Scientist: The target is an AlpA family transcriptional regulator from Rhodanobacteraceae: MTACTEATVGTPAHDRIVSFPELKKDWGIRFSRVHLARLEKAGRFPRRLCLGHGTVGWLTSELAQYLASHAAARSEVAV

The starting antibody Fv is: VH: EVQLVESGGGLVQPGGSLRLSCAASGFNVGNYMISWVRQAPGKGLEWVASIVLYINRIDYADSVKGRFTISADTSKNTAYLQMNSLRAEDTAVYYCAREDPELQADDLWGQGTLVTVSS VL: DIQMTQSPSSLSASVGDRVTITCRASQDIYSNLAWYQQKPGKAPKLLIYSASSLYSGVPSRFSGSGSGTDFTLTISSLQPEDFATYYCQQGAAIPFTFGQGTKVEIK

Predicted starting complex, target first:
Amino acid sequence: MTACTEATVGTPAHDRIVSFPELKKDWGIRFSRVHLARLEKAGRFPRRLCLGHGTVGWLTSELAQYLASHAAARSEVAV
Amino acid sequence: EVQLVESGGGLVQPGGSLRLSCAASGFNVGNYMISWVRQAPGKGLEWVASIVLYINRIDYADSVKGRFTISADTSKNTAYLQMNSLRAEDTAVYYCAREDPELQADDLWGQGTLVTVSS
Amino acid sequence: DIQMTQSPSSLSASVGDRVTITCRASQDIYSNLAWYQQKPGKAPKLLIYSASSLYSGVPSRFSGSGSGTDFTLTISSLQPEDFATYYCQQGAAIPFTFGQGTKVEIK
């Protein structure tokens, strides 16, 4: 079951959609589908986008910022 | 030291506007979920809005959608709540809070700023 | 939306008493529940996150339990500084709803 947000005006020109298998393979994000859905419902992971033709996934720019910010926050709150 | 400080509260007439500020120290607002939570006099806590800049997520309570806008400016390390079309039921102390991403709970709160909407 | 119902709305207790506050969610929130303490005129403070994990610096007399829909905050031996209002909040889905609060007063 996939919850999608329609692509919005202003999607960056070089952004692409990362599929669920690519999250694990190329990004090292090994969350289950259930866990991703829970994070999305709670505003803690980028929303999935739909571009038609069954294309569902996440923007590369948002995934990159997600990882970078978690690394930064870990350093700030590790005290 | 790590802290949040709200400002911008005051007395305003129904239909008016206010902009609240939430200034952060000791951490970068762009790396956390920042929320506004309000408390009407003598009442409980109500979540109002949240922003997570690094994933472009902004979410609102239904009671404020279309009237309130949450934003954040990393250069000033400050989150904002623009409140338009204010109503008497918006009268409350407004807190900002930071969520620790590992805890998924608000571990840091400001002192609150009072907004009174009255004729 | 997920409704959070706290019980009781208020209670009176003596120093040293064991106090139990419950919070029920209208649907499964797994363990995404936090407990906050609020004293008059002050901001809330985090006590418990993830249903049962004690936040740093919180006295060990506070504990949380539960998962799914039924959750409990326990104060094993009530102290004078524990007179406050306690709120649960679910973090499983936006909007992040709070319980209505439980006011704890000295008998």

Colleague: None of these binders has been made or tested, so every structure and binding effect is a prediction.

Scientist: Numbering each chain sequentially, with H: for heavy, L: for light and no prefix for the target, what do H:I58Q and L:Y30E do?

Colleague: The variant ranks worse. In CDR-L1, L:Y30 rests against R38, and glutamate keeps that contact while adding a salt bridge. Position H:58, in CDR-H2, has no lasting target contact with either side chain. The contacts don't explain the decline, and either edit could be responsible.

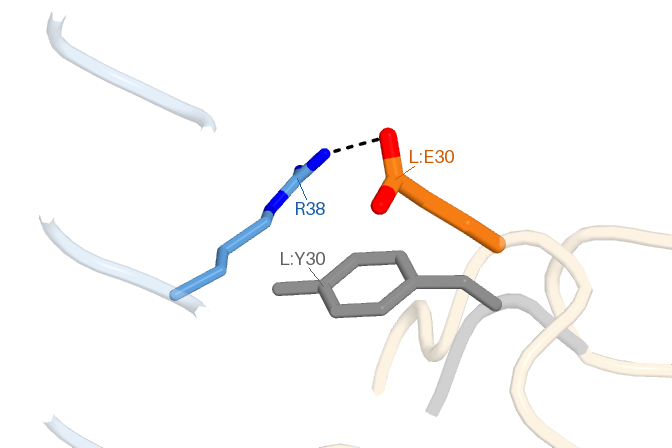
L:Y30E beside R38, with the old side chain gray, the new one orange and the target blue. Dashes in these pictures mark polar contacts in a single prediction; only those that persist from model to model count as bonds in the text.

Scientist: What about H:R57P with L:Y30F?

Colleague: Predicted affinity decreases sharply, and the binder has no reliable placement. H:R57, in CDR-H2, normally hydrogen-bonds to the E40 backbone and lies against G43 and R47. Proline cannot donate that bond and constrains the loop, which seems more disruptive than removing the L:Y30 hydroxyl, though the edits aren't separated.

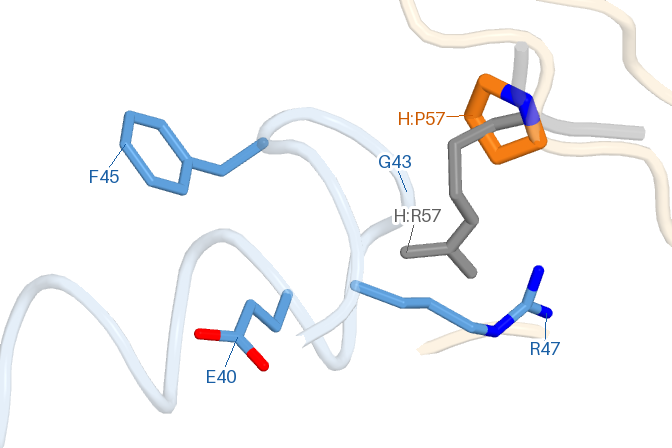
H:R57P laid onto the earlier design's pose, near E40, G43, F45 and R47.

Scientist: How do H:Y32R and H:E99Q fare together?

Colleague: They rank far worse, leaving the complex uncertain. In CDR-H1, H:Y32 covers A73, E76 and V77 and hydrogen-bonds to E76, while H:E99 in CDR-H3 forms a salt bridge with R44. The variant gives up both an aromatic ring and the charge needed for that bridge, and either loss could matter.

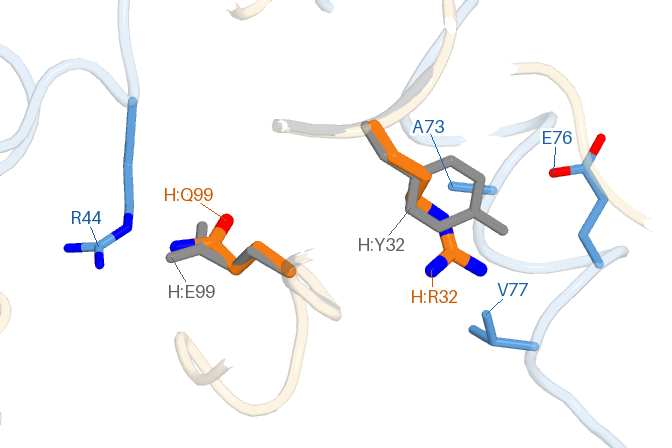
H:Y32R and H:E99Q laid onto the earlier design's pose, with R44, A73, E76 and V77.

Scientist: And H:R57W alone?

Colleague: That single edit causes a large decrease in predicted affinity, with no dependable binding geometry. Arginine sits close to the like-charged R47, so a neutral replacement might seem attractive. I infer that its flexible reach to the E40 backbone outweighs the repulsion, or that a bulky ring doesn't fit beside G43.

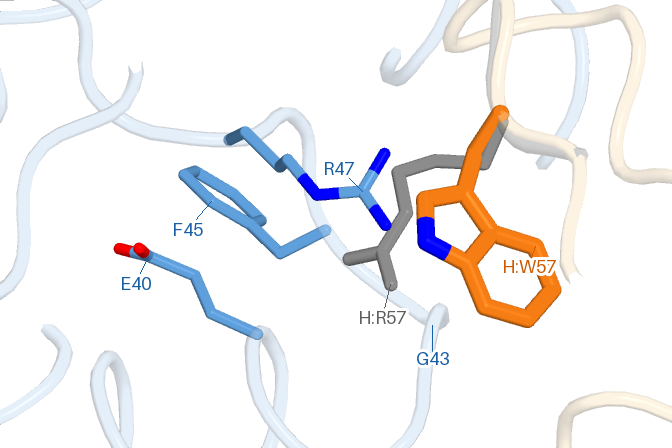
H:R57W superimposed on the earlier design's pose, among E40, G43, F45 and R47.

Scientist: Suppose we combine H:Y32Q and H:E99H.

Colleague: The result ranks far worse, and its orientation is unresolved. Glutamine can hydrogen-bond but lacks tyrosine's flat face for A73 and V77, and histidine offers R44 no negative charge. Since the same two positions change together again, their contributions remain entangled.

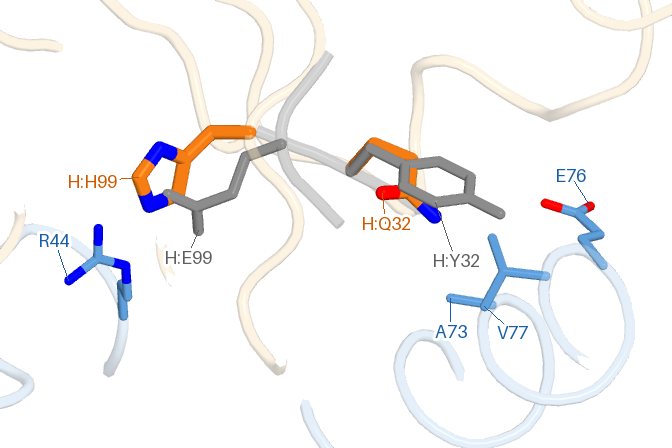
H:Y32Q and H:E99H laid onto the earlier design's pose, alongside R44, A73, E76 and V77.

Scientist: What happens with H:R98D and L:Y30L?

Colleague: Predicted affinity decreases greatly, and no convincing complex emerges. Leucine removes the ring that meets R38. H:R98 has no persistent target contact, but arginine at the base of CDR-H3 often supports the loop, so reversing its charge might act indirectly.

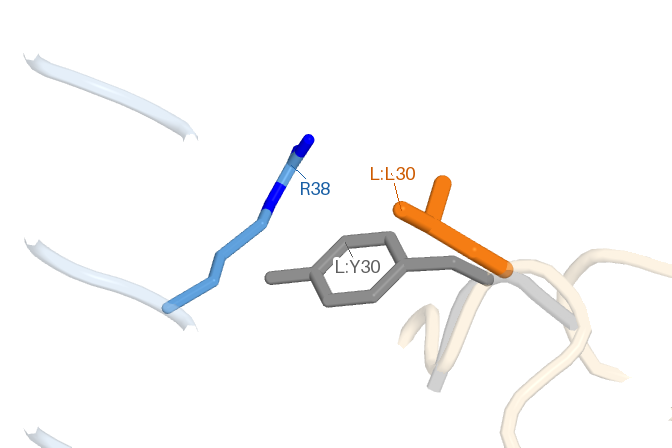
L:Y30L next to R38.

Scientist: How about H:R57Y by itself?

Colleague: It ranks far worse and cannot be placed with confidence. Tyrosine is smaller than tryptophan and has a hydroxyl, yet it apparently cannot replace arginine against E40, G43 and R47 either. Both isolated edits point to a need for a long, flexible hydrogen-bond donor.

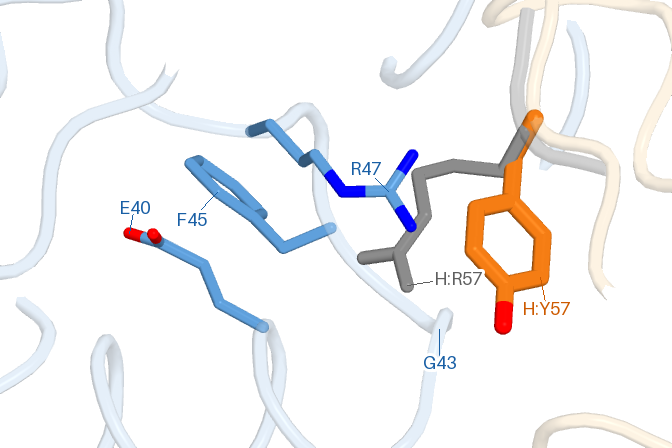
H:R57Y overlaid on the earlier design's pose, with E40, G43, F45 and R47.

Scientist: What comes of H:N31Y with H:R98V?

Colleague: Predicted affinity decreases. In CDR-H1, tyrosine touches S69 and A72 but gives up the asparagine's hydrogen bond to S69. Nearby, H:N28 loses its bond to E76, and H:Y32 leaves A73 and V77. New bonds from H:R57 to the F45 backbone and from the H:I58 backbone to R47 evidently don't compensate. Valine at H:98 makes no regular contact, though an indirect effect is possible.

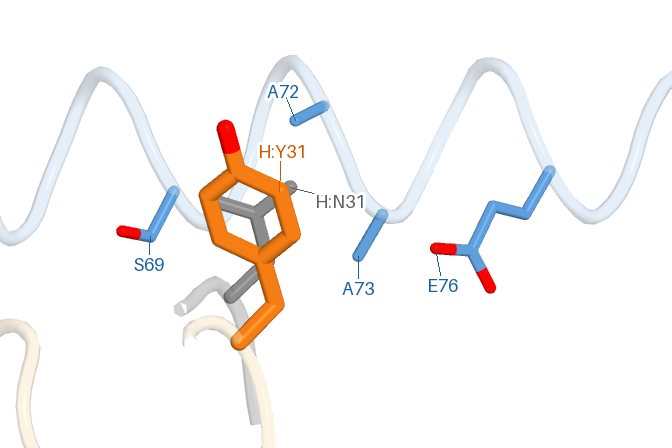
H:N31Y near S69, A72, A73 and E76.

Scientist: And H:Y54K together with L:I94V?

Colleague: This pair ranks worse. H:Y54, in CDR-H2, spreads over Q65, Y66, S69 and H70 on a target helix, whereas lysine touches only S69. In CDR-L3, valine keeps the backbone bond to K41 but no longer reaches A42. H:N28 and H:N31 also lose contacts. Despite gains elsewhere, both edits cover less surface, which plausibly explains the result.

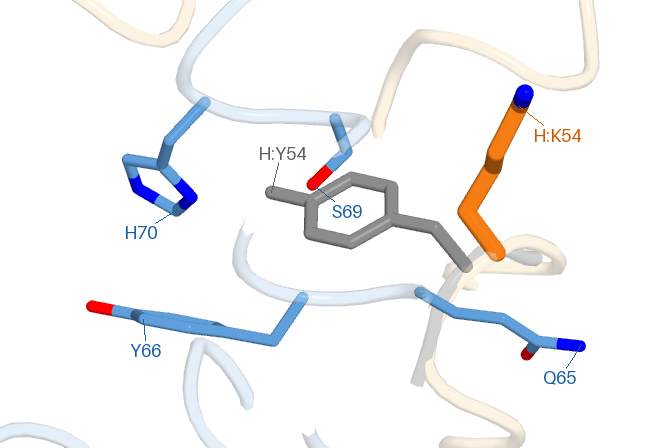
H:Y54K facing Q65, Y66, S69 and H70.

Scientist: What do H:Y32W and L:F96Y give?

Colleague: Predicted affinity is about the same, so the working design remains the starting one. Tryptophan still touches A73 and V77 and hydrogen-bonds to E76. In CDR-L3, tyrosine retains the phenylalanine's contacts with A42 and R44 and adds a bond to the A42 backbone. These aromatic swaps seem tolerated together, but the extra bond brings no net gain.

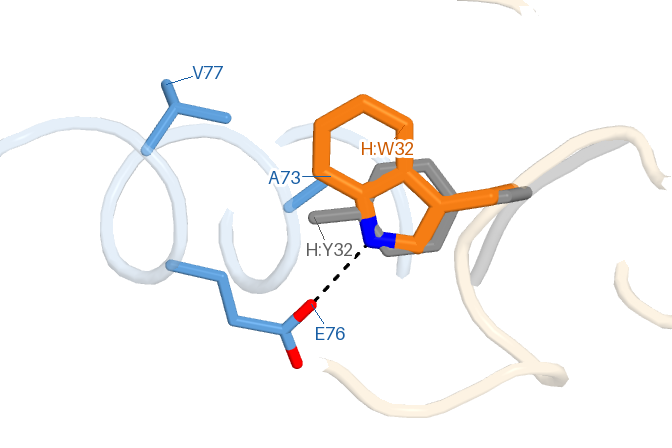
H:Y32W with A73, E76 and V77.

Scientist: How does H:N31Y do when paired with L:Y30D?

Colleague: The variant ranks worse. Aspartate trades packing against R38 for a salt bridge. Tyrosine reaches S69, A72 and E76, but the S69 hydrogen bond disappears again, as do the H:N28 bond to E76 and the H:Y32 contacts with A73 and V77. That repetition suggests the ring displaces its neighbours, although H:N31Y never appears alone.

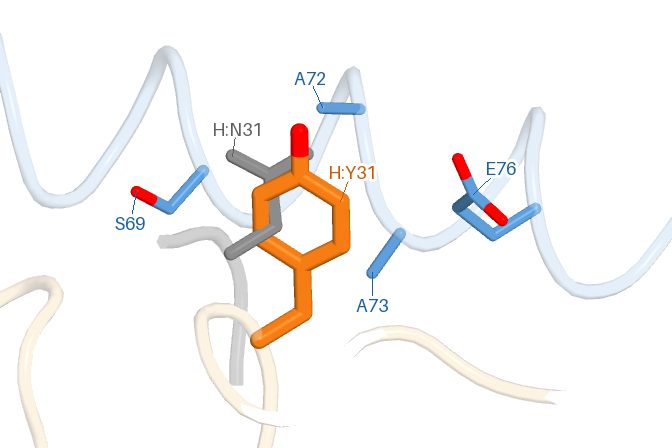
H:N31Y alongside S69, A72, A73 and E76.

Scientist: What does H:V52I do?

Colleague: Predicted affinity decreases steeply, and the binding arrangement becomes uncertain. This CDR-H2 valine only grazes G43, so its contacts say little about why. Perhaps even one extra carbon crowds the target's loop or distorts the binder's.

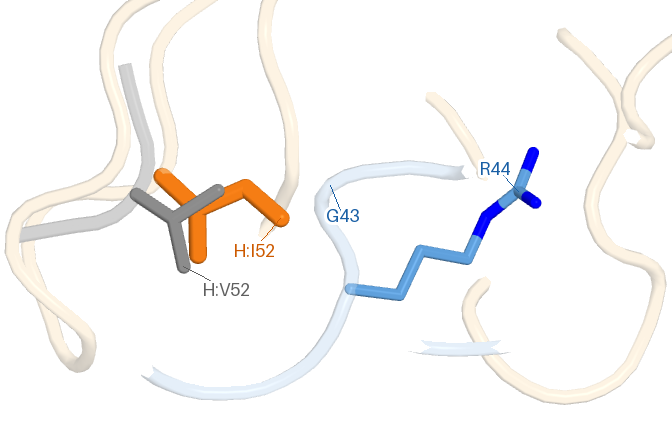
H:V52I beside G43 and R44.

Scientist: And H:I55L with H:E99D?

Colleague: They rank far worse, with no trustworthy placement. H:I55, in CDR-H2, nestles against R44, F45, P46 and Y66, and leucine branches at a different point. Aspartate keeps the H:E99 charge but has less reach toward R44. Shape or length may therefore matter even when the chemistry is conserved.

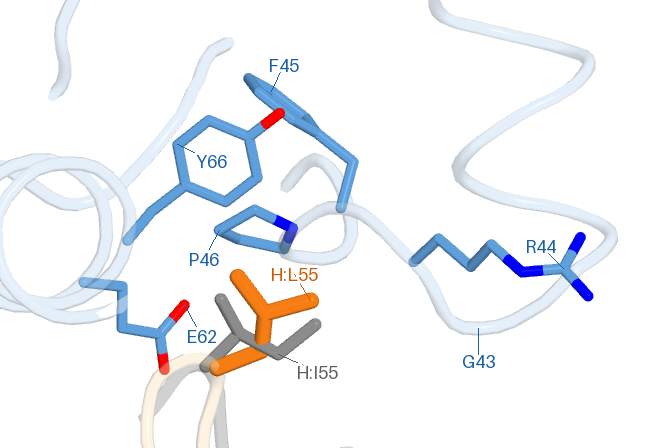
H:I55L laid onto the earlier design's pose, among G43, R44, F45, P46, E62 and Y66.

Scientist: What about H:P101K?

Colleague: Predicted affinity increases, and this becomes the working design. The CDR-H3 proline only brushes H70 and A73, whereas lysine lies against both and hydrogen-bonds to S69. Its long chain and polar tip seem to suit that helix face. The H:N31 backbone also bonds to S69, and H:L108 meets V79. H:N31 loses its packing on S69 and H:Y32 its contacts with A73 and V77, so those appear dispensable here.

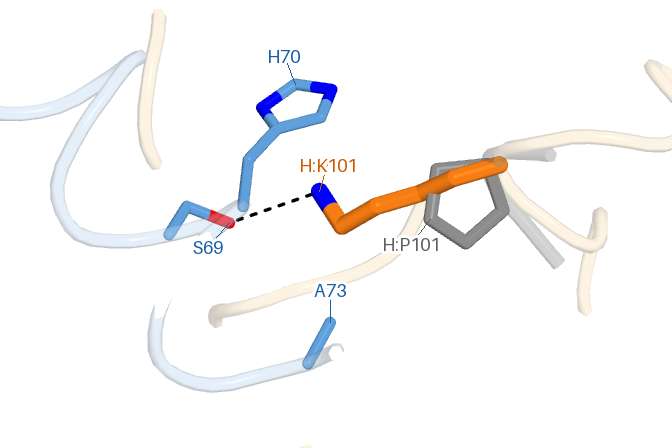
H:P101K with S69, H70 and A73.

Scientist: On that working design, how do H:I55V and H:Q104Y fare?

Colleague: The variant ranks better, and both edits carry forward. Valine keeps isoleucine's branching near the backbone and still touches F45 and P46, though it lets go of R44 and Y66. In CDR-H3, tyrosine gives up the glutamine's hydrogen bond to R44 but lies against both R44 and L39, while H:E99 stops packing on R44. The broader ring may drive the gain, but neither edit is isolated.

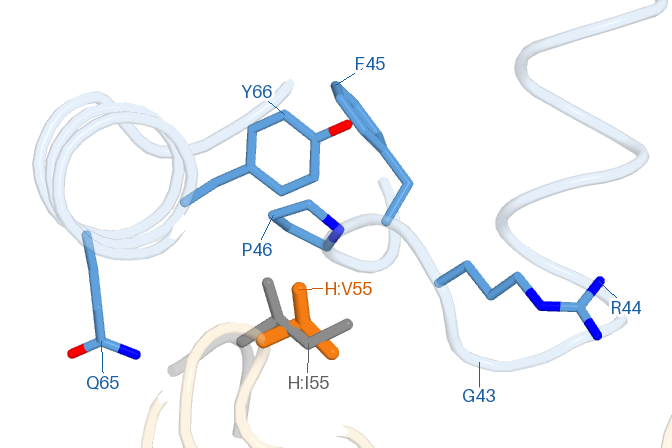
H:I55V among G43, R44, F45, P46, Q65 and Y66.

Scientist: What if we add L:G91D and L:I94W?

Colleague: Predicted affinity increases, making this the working design. Both CDR-L3 positions keep their backbone bonds, L:91 to R44 and L:94 to K41. Aspartate adds packing and a salt bridge with R44, where glycine has no side chain to offer. Tryptophan extends coverage from A42 to G43. H:R57 gains a bond to the F45 backbone and L:A93 meets K41, while H:D59 loses its salt bridge with R47. Either edit, or both, could supply the benefit.

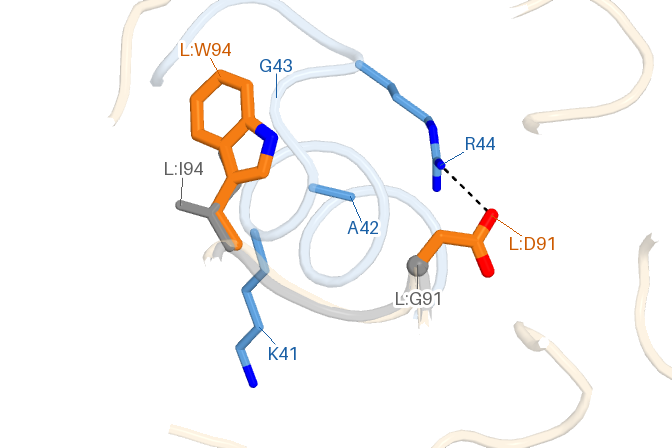
L:I94W and L:G91D against K41, A42, G43 and R44.

Scientist: How about H:N56Y with L:F96M?

Colleague: That combination ranks worse than the working design. In CDR-H2, tyrosine replaces a hydrogen bond to E62 with packing against E62 and Q65, and the H:L53 and H:Y54 backbones lose their bonds to Q65. Methionine still touches A42, but L:D91 no longer packs against R44. The lost hydrogen bonds are a plausible cause, though methionine may contribute.

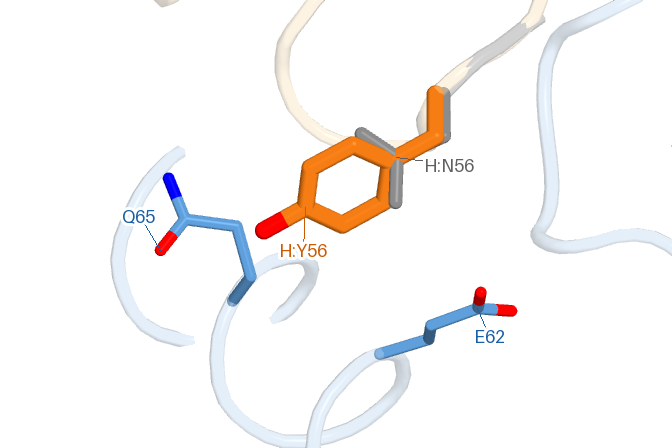
H:N56Y near E62 and Q65.

Scientist: And H:Y54F with H:E102T?

Colleague: Predicted affinity is essentially unchanged, so neither edit is kept. Phenylalanine preserves the backbone bond to Q65 and contacts with Y66 and S69, but loses H70. An H:N31 bond to S69 and the H:R57 contact with G43 also go. Neither residue at H:102, in CDR-H3, consistently meets the target. Compared with the lysine variant, this suggests the ring matters more than its hydroxyl.

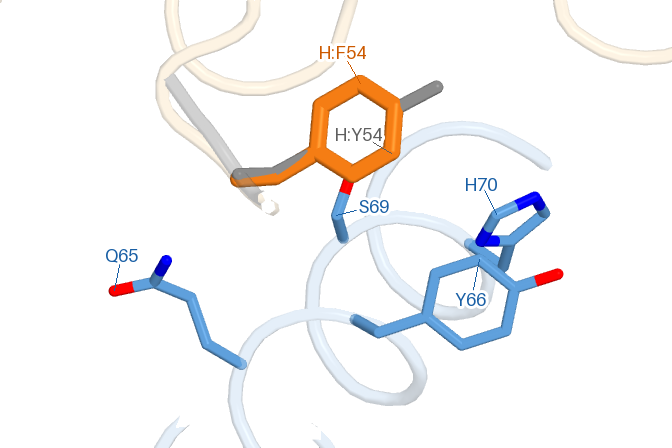
H:Y54F facing Q65, Y66, S69 and H70.

Scientist: Which design is best overall?

Colleague: The one carrying H:I55V, H:P101K, H:Q104Y, L:G91D and L:I94W. It ranks far better than the start and has a confidently predicted interface. Its sequence is: VH: EVQLVESGGGLVQPGGSLRLSCAASGFNVGNYMISWVRQAPGKGLEWVASIVLYVNRIDYADSVKGRFTISADTSKNTAYLQMNSLRAEDTAVYYCAREDKELYADDLWGQGTLVTVSS VL: DIQMTQSPSSLSASVGDRVTITCRASQDIYSNLAWYQQKPGKAPKLLIYSASSLYSGVPSRFSGSGSGTDFTLTISSLQPEDFATYYCQQDAAWPFTFGQGTKVEIK

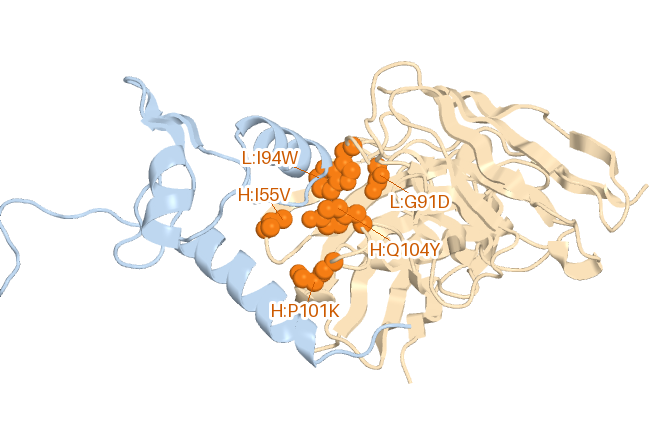
The whole final complex, with the target pale blue, the binder pale orange and the side chains that differ from the start as orange spheres.

Scientist: So what does this target want from a binder?

Colleague: Around L39 to R47, the predictions favor acidic residues at H:99 and L:91 to pair with R44, and aromatic rings at H:104 and L:94 to cover the neighbouring surface. They also favor a compact branched residue at H:55 against F45 and P46, and arginine at H:57 to bond with the target's backbone.

From E62 to E76, they favor a ring at H:54, lysine at H:101, asparagines at H:31 and H:56, and an aromatic hydrogen-bond donor at H:32. Most of these preferences come from paired edits, so the firmest are the isolated ones at H:52, H:57 and H:101.

They argue against enlarging H:V52 or putting rings at H:57, and more tentatively against tyrosine at H:31 or H:56 and any change to H:E99 or H:R98. A new salt bridge doesn't guarantee a predicted gain either, as the variants with acids facing R38 show.